Side-chain mutations at a modelled nanobody interface with a DUF1902 protein

The starting design was a nanobody of 125 residues, modelled against a site formed mostly by the β-strands of a DUF1902 domain-containing protein from Geobacter sp. All structures and reported effects on binding came from computation, and none was measured in an experiment. Residues are numbered sequentially along each chain, without an antibody numbering scheme.

Target sequence: MKDDRLVYSAEQQINDEHYCISVYCRSDGRHYAKTFLSETDIIINDGSSLEEVLRIHRDLLPLAVTSRRSREILRSPRQELQEA

Starting nanobody sequence: QVQLVESGGGLVQAGGSLRLSCAASGRTSSIFVMGWFRQAPGKEREFVAAILWSIGDAYYADSVKGRFTISRDNAKNTVYLQMNSLKPEDTAVYYCAAKRGTGGYVDDPGAYGYWGQGTQVTVSS

Co-folded model of the target and the binder:
């Protein structure tokens, strides 16, 4: 975006799935990290530096993924099991 | 492996425009970031622009902001660089590059594991 710059990227593996972590730097020097779980489901964490936001995002992303998996099972367990 | 092929380079007058294309093939599912770099004779390869493959967020070198636009078409596995208001100092070989999930800065050529062979852009006065 105009003031926000994509500055860094990495991956994290959770349960044999690979998730992209992209990090942005704002003009004031603060950072935030994003992971797109879907077009409309985005995990965002912010921090004061690249190192801080990566640590925070890597700590929280597995929890967010697990939470979504639990919600999907409760909503439609049969449809989840038939997913291929 | 990933193969990258650039096209669209050529000779253009200052103030003109060119659009570069970079087609990716092979194991493209491993690509996280696509970038453009350029190298003028006797100079180090320099960052031009990068785009996050999945959502299209972009970052530009200060020297090209407002003049160049990076974009992508995931269905064709292709990234584009629209270059407007070209200047003689934009003359260089332009390289397309792809970055996998290994952590790294998007403006660091060392973070990119796959490279095209380059396309020449020459901007005349």
């Amino acid at each position: 975006m105009k003031d926000d710059r994509l500055v860094y990227s990495a991956e994290q593996q959770i349960n044999d799935e690979h998730y992209c972590i992209s990090v942005y730097c704002r003009s004031d020097g603060r950072h935030y990290a994003k992971t797109f779980l879907s077009e409309t489901d985005i995990i965002i964490n912010d921090g004061s530096s690249l190192e801080e936001v990566l640590r925070i995002h890597r700590d929280l992303l597995p929890l967010a993924v697990t939470s979504r998996r639990s919600r999907e099972i409760l909503r439609s367990p049969r449809q989840e099991l038939q997913e291929a | 492996q990933v193969q990258l092929v650039e096209s669209g380079g050529g000779l253009v007058q200052a103030g003109g425009s060119l659009r570069l294309s970079c087609a990716a093939s092979g194991r493209t599912s491993s690509i996280f970031v696509m970038g453009w770099f350029r190298q003028a004779p006797g100079k180090e390869r320099e960052f031009v622009a990068a785009i996050l493959w999945s959502i299209g967020d972009a970052y530009y070198a200060d020297s090209v902001k407002g003049r160049f636009t990076i974009s992508r078409d995931n269905a064709k596995n292709t990234v584009y660089l629209q270059m407007n208001s070209l200047k003689p100092e934009d003359t260089a070989v332009y390289y397309c590059a792809a970055k996998r999930g290994t952590g790294g800065y998007v403006d660091d050529p060392g973070a990119y594991g796959y490279w095209g062979q380059g396309t020449q852009v020459t901007v005349s006065s």

The nanobody's CDR3 ran alongside one target strand, with G101, G104 and V106 making backbone hydrogen bonds to target E11, S9 and V7, respectively. In the same loop, K99 hydrogen-bonded to target S9, and Y105 lay against target Y8 and the helical residue L50. F32 in CDR1 met target E11 and C20. In CDR2, L52 touched target S22, I55 touched F36, D57 hydrogen-bonded to Y24, and Y59 rested against R5 and L6. Framework K65 sat near the like charge of target R5. Each subsequent design added one nanobody mutation to the best design so far and was compared with it.

The first design changed G to L at position 101 and underperformed the starting design by a wide margin in silico. The glycine had shared a backbone hydrogen bond with target E11, whereas the leucine variant could not be placed on the target with confidence. A long, branched side chain may have interfered with this close approach of the two backbones.

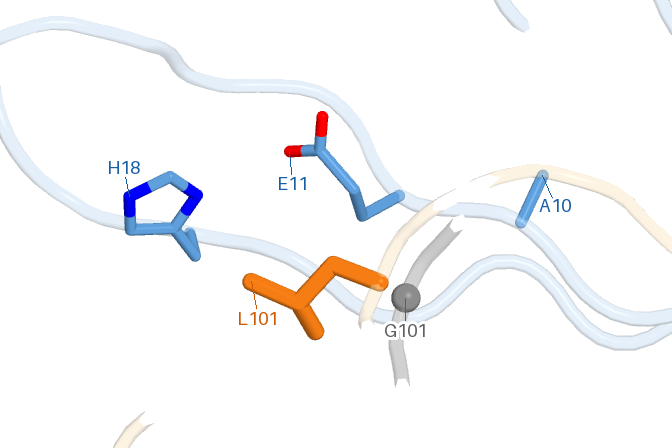
G to L at position 101 near target A10, E11 and H18, with the old side chain in gray, the new one in orange and target residues in blue. Throughout, dashed lines are the polar contacts of just the one model drawn; only those that persist from model to model count as bonds in the text.

Mutating G to L at position 103 also produced a design that greatly underperformed. This CDR3 glycine had only grazed target Y8, S9 and A10, yet its replacement left no reliable binding arrangement. Such light contact does not explain the loss, although the loop may have needed glycine's small size or conformational freedom.

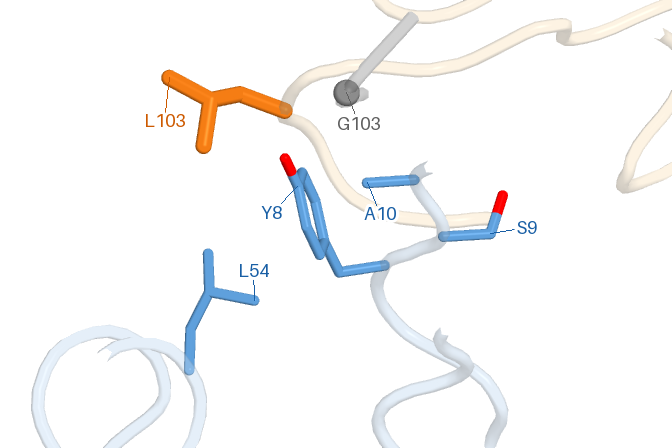
G to L at position 103, with target Y8, S9, A10 and L54.

With Y to W at position 105, the design fell far short of the starting one in silico. The tyrosine had lain against target Y8 and L50, and the model found no convincing placement with tryptophan. The larger, fused rings perhaps fitted poorly where target strand and helix met.

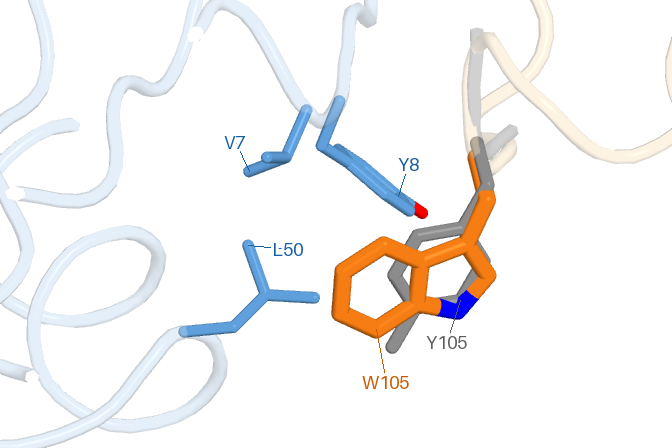
Y to W at position 105, with target V7, Y8 and L50.

The design carrying Y to H at position 105 underperformed, though less severely. Its position on the target was again uncertain. Histidine kept a flat ring, but a smaller and more polar one, which probably made a poorer partner for the hydrophobic surfaces of target Y8 and L50.

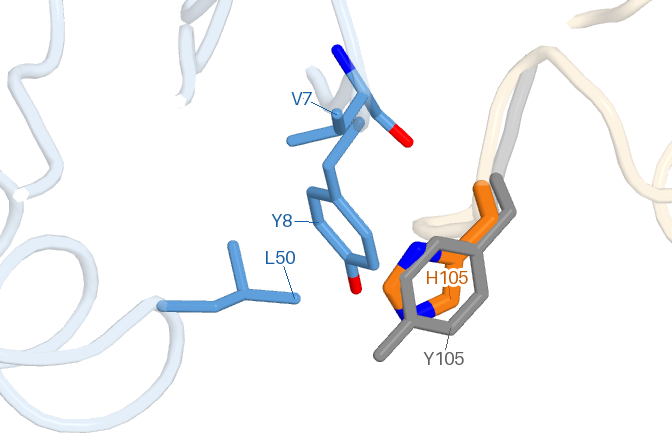
Y to H at position 105, with target V7, Y8 and L50.

Changing Y to R at position 105 led to heavy underperformance in silico. No dependable model of the complex emerged. A flexible, positively charged side chain was presumably ill suited to the largely nonpolar patch that tyrosine had covered.

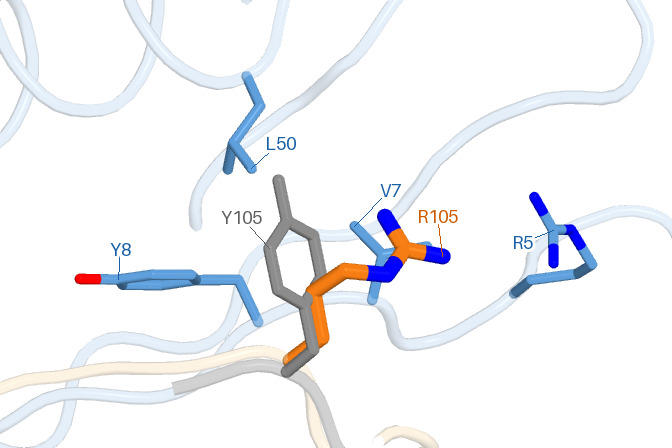
Y to R at position 105, with target R5, V7, Y8 and L50.

In CDR2, A to L at position 58 gave a design that substantially underperformed. The alanine had no persistent contact with the target, but the leucine variant lacked a credible docked structure. The contacts offered no explanation, and an indirect disturbance of neighbouring nanobody residues D57 and Y59 was only a possibility.

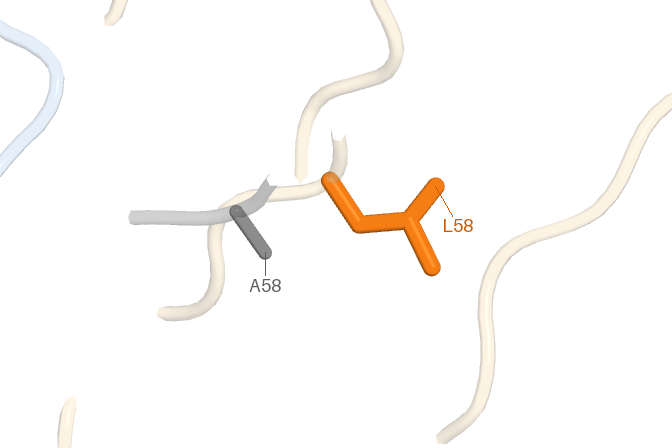
A to L at position 58, with no target residue close enough to be drawn.

The mutation of Y to L at position 105 underperformed by a large margin. Leucine offered target Y8 and L50 a hydrophobic partner, but the complex could no longer be modelled confidently. Together with the earlier mutations here, this suggested that the site needed a flat ring of suitable size as well as nonpolar character.

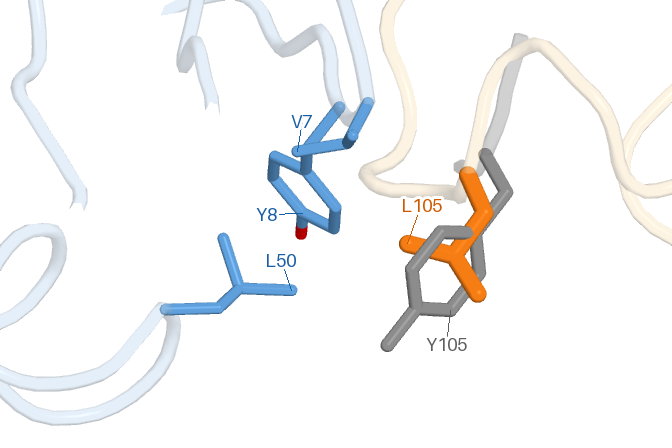
Y to L at position 105, with target V7, Y8 and L50.

Replacing V with Y at position 106 left the design far behind the starting one in silico. Valine had nestled against target L6, V7 and Y8 while its backbone bonded to V7. With tyrosine, the binding mode was unresolved. The compact, β-branched valine probably suited the strand pairing, which a bulky ring could have forced apart.

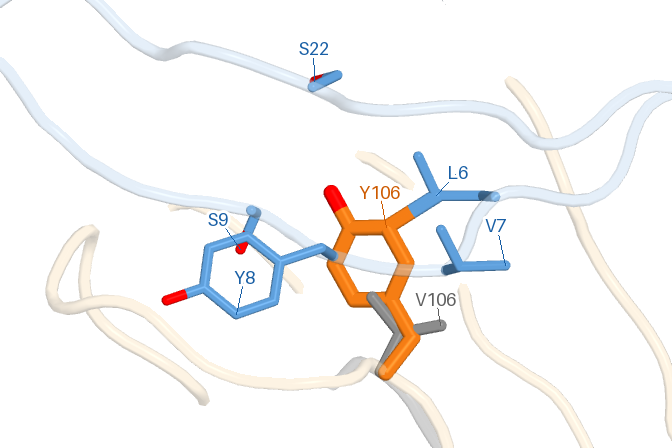
V to Y at position 106, with target L6, V7, Y8, S9 and S22.

The design with F to Y at position 32 outperformed the starting design in silico. The CDR1 ring retained its contacts with target E11 and C20, and the tyrosine added a hydrogen bond to E11. A hydroxyl beside this acidic residue plausibly contributed to the predicted gain. This became the best design so far, and Y32 was carried forward.

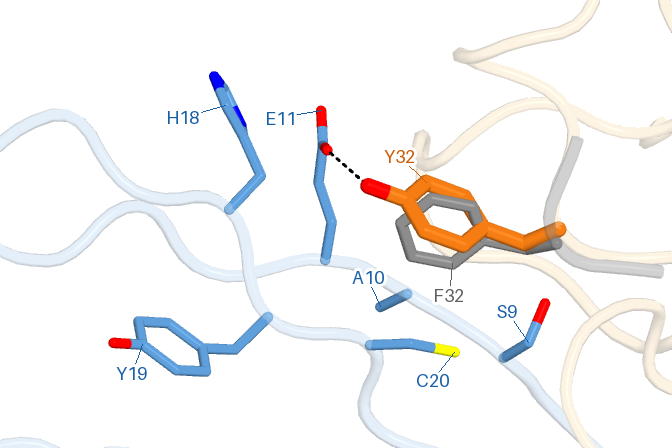
F to Y at position 32, with target S9, A10, E11, H18, Y19 and C20.

On that background, K to A at position 99 markedly underperformed. The lysine had hydrogen-bonded to both the backbone and the side chain of target S9. Alanine had neither the reach nor the amino group to do so, which likely explained why no trustworthy complex was predicted.

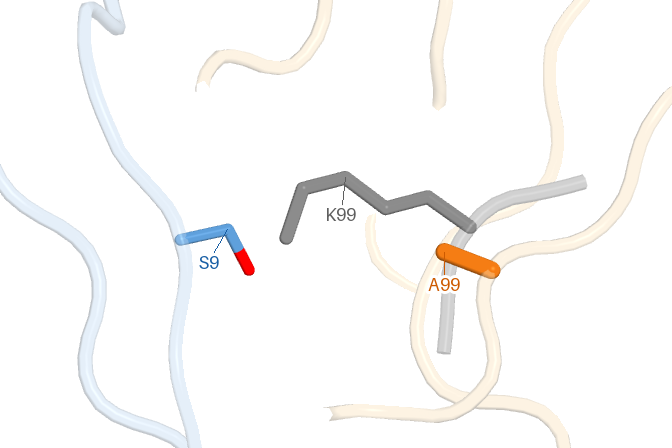
K to A at position 99, with target S9.

The change of Y to V at position 59 outperformed the best design so far by a wide margin. In that preceding design, the CDR2 tyrosine had touched target R5 and L6 and also hydrogen-bonded to R5. Valine kept both contacts without that bond. Elsewhere, nanobody Y105 gained contact with target V7, while Y32 lost its hydrogen bond to target E11. The smaller side chain may have let the nanobody settle more favorably, although the contacts did not readily account for so large a gain. V59 was retained alongside Y32.

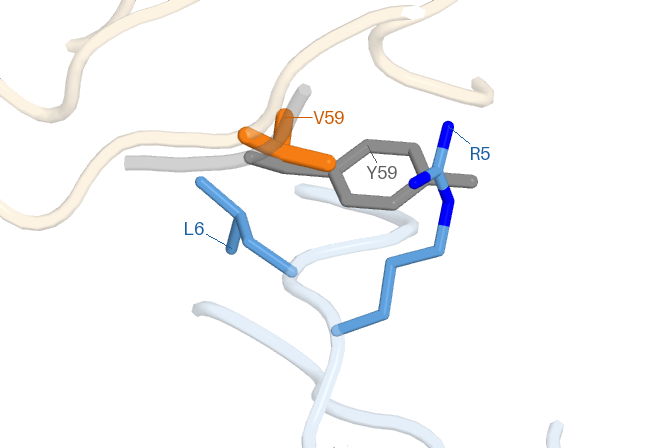
Y to V at position 59, with target R5 and L6.

A design with Y to N at position 32 performed about as well in silico as the best design so far. Asparagine gave up the ring's contacts with target E11 and C20 and instead hydrogen-bonded to S9. Nanobody L52 also reached target L6, while Y105 lost touch with target V7. These changes apparently balanced, suggesting that position 32 could serve through a polar contact without a ring. The tyrosine was kept.

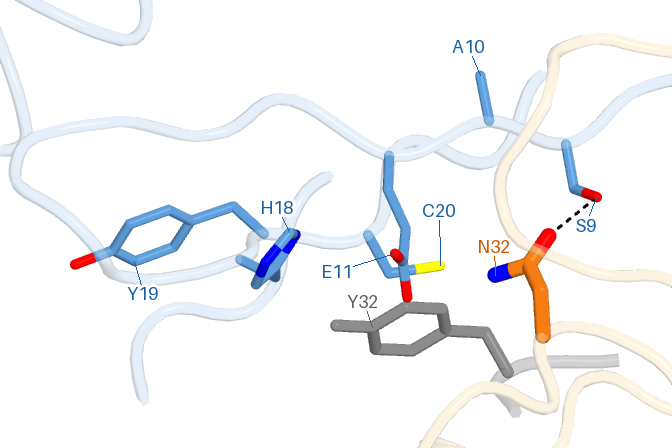
Y to N at position 32, with target S9, A10, E11, H18, Y19 and C20.

Introducing G to W at position 104 caused the design to underperform severely. The glycine backbone had hydrogen-bonded to target Y8 and to the backbone of S9, and the mutant could not be docked with any certainty. There was probably little room for tryptophan where the chains ran so close together.

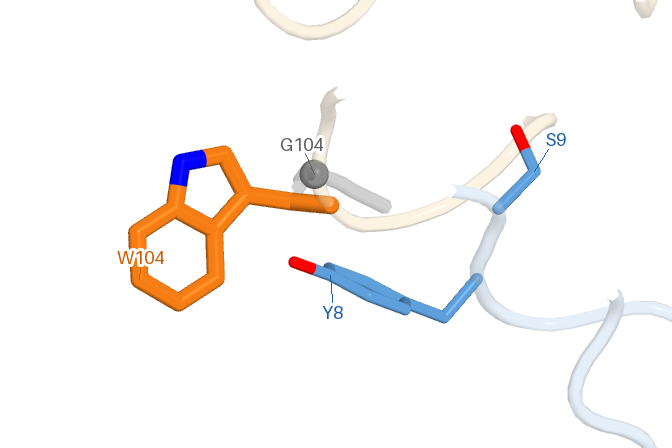
G to W at position 104, with target Y8 and S9.

G to F at position 104 likewise underperformed greatly in silico. The smaller ring also failed to yield a well-defined complex. Both results were consistent with glycine permitting the backbone bonds to target Y8 and S9, whether through its size or its flexibility.

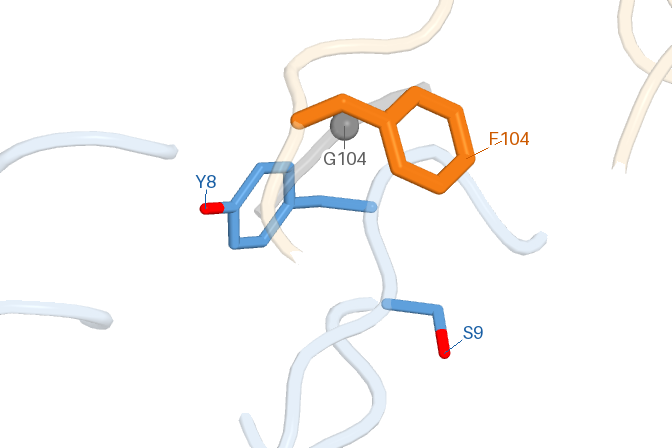
G to F at position 104, with target Y8 and S9.

With G to P at position 101, the design outperformed the best design so far. Proline preserved the backbone hydrogen bond with target E11 and added close contact with that residue, while nanobody Y32 regained its own hydrogen bond to E11. Unlike the leucine tried earlier, proline folds compactly onto its backbone, so it may have added contact and stiffened the loop without crowding the target. P101 was carried forward with Y32 and V59.

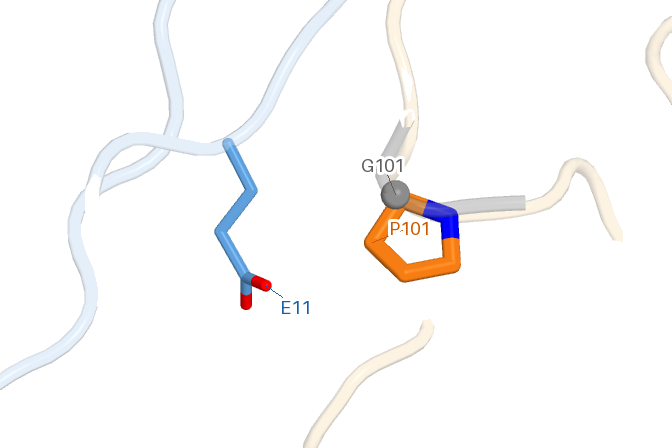
G to P at position 101, with target E11.

The mutation of I to S at position 55 made no appreciable difference in silico. Serine still touched target F36, as isoleucine had. This CDR2 contact therefore seemed to depend little on hydrophobic bulk, and the isoleucine remained in place.

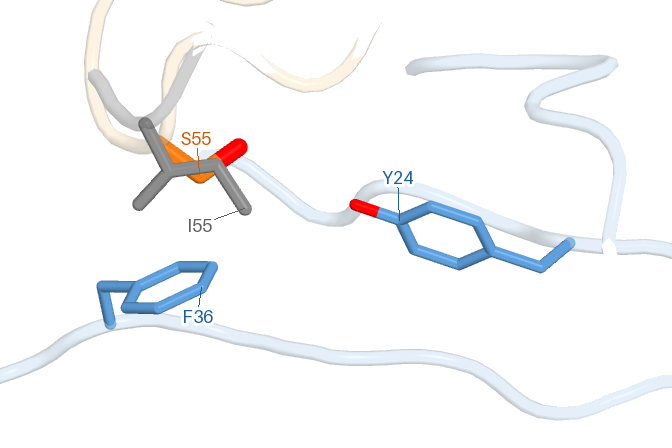
I to S at position 55, with target Y24 and F36.

The design with Y to F at position 105 roughly matched the best design so far. Phenylalanine maintained the contacts with target Y8 and L50, implying that the six-membered ring mattered and the hydroxyl was dispensable. This fitted the losses with tryptophan, histidine, arginine and leucine, although those had been tested on the starting design. Y105 was left unchanged.

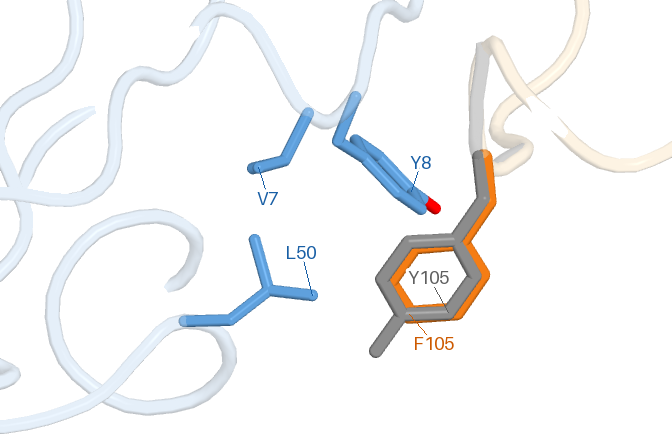
Y to F at position 105, with target V7, Y8 and L50.

The best design overall combined F to Y at position 32, Y to V at position 59 and G to P at position 101. It far outperformed the starting design in silico, and its interface was predicted with confidence. It preserved the CDR3 backbone pairing and also showed a hydrogen bond from the backbone of framework Y60 to target R5.

Final nanobody sequence: QVQLVESGGGLVQAGGSLRLSCAASGRTSSIYVMGWFRQAPGKEREFVAAILWSIGDAVYADSVKGRFTISRDNAKNTVYLQMNSLKPEDTAVYYCAAKRPTGGYVDDPGAYGYWGQGTQVTVSS

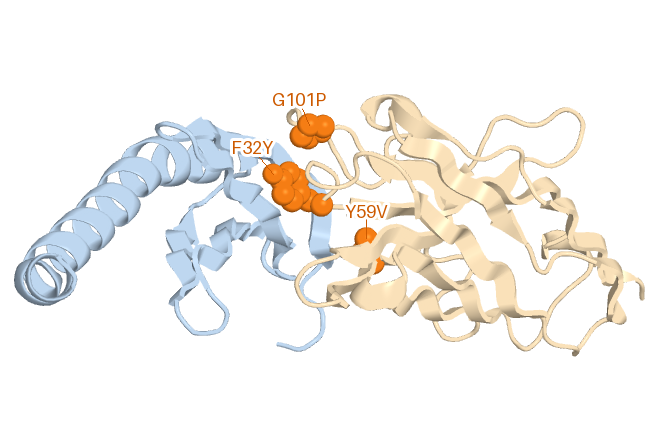
The whole final complex, with the target in pale blue, the nanobody in pale orange and the side chains that differ from the start as orange spheres.

Taken together, the predictions favored a binder whose CDR3 paired closely with the target strand from V7 to E11. On the nanobody, this meant proline in preference to glycine at 101, glycine at 103 and 104, a compact valine at 106, and lysine at 99 to hydrogen-bond with target S9. Position 105 called for tyrosine or phenylalanine against target Y8 and L50. Outside CDR3, valine was preferred to tyrosine at 59, beside target R5 and L6. Position 32 favored a side chain capable of hydrogen bonding, with tyrosine improving on phenylalanine and asparagine later matching tyrosine, while 55 accepted isoleucine or serine. Nanobody L52 and D57 kept their contacts with target S22 and Y24, but their importance was untested. The predictions argued against bulky side chains at 101, 103, 104 and 106, leucine at 58, alanine at 99, and a larger, more polar or non-aromatic replacement for the ring at 105.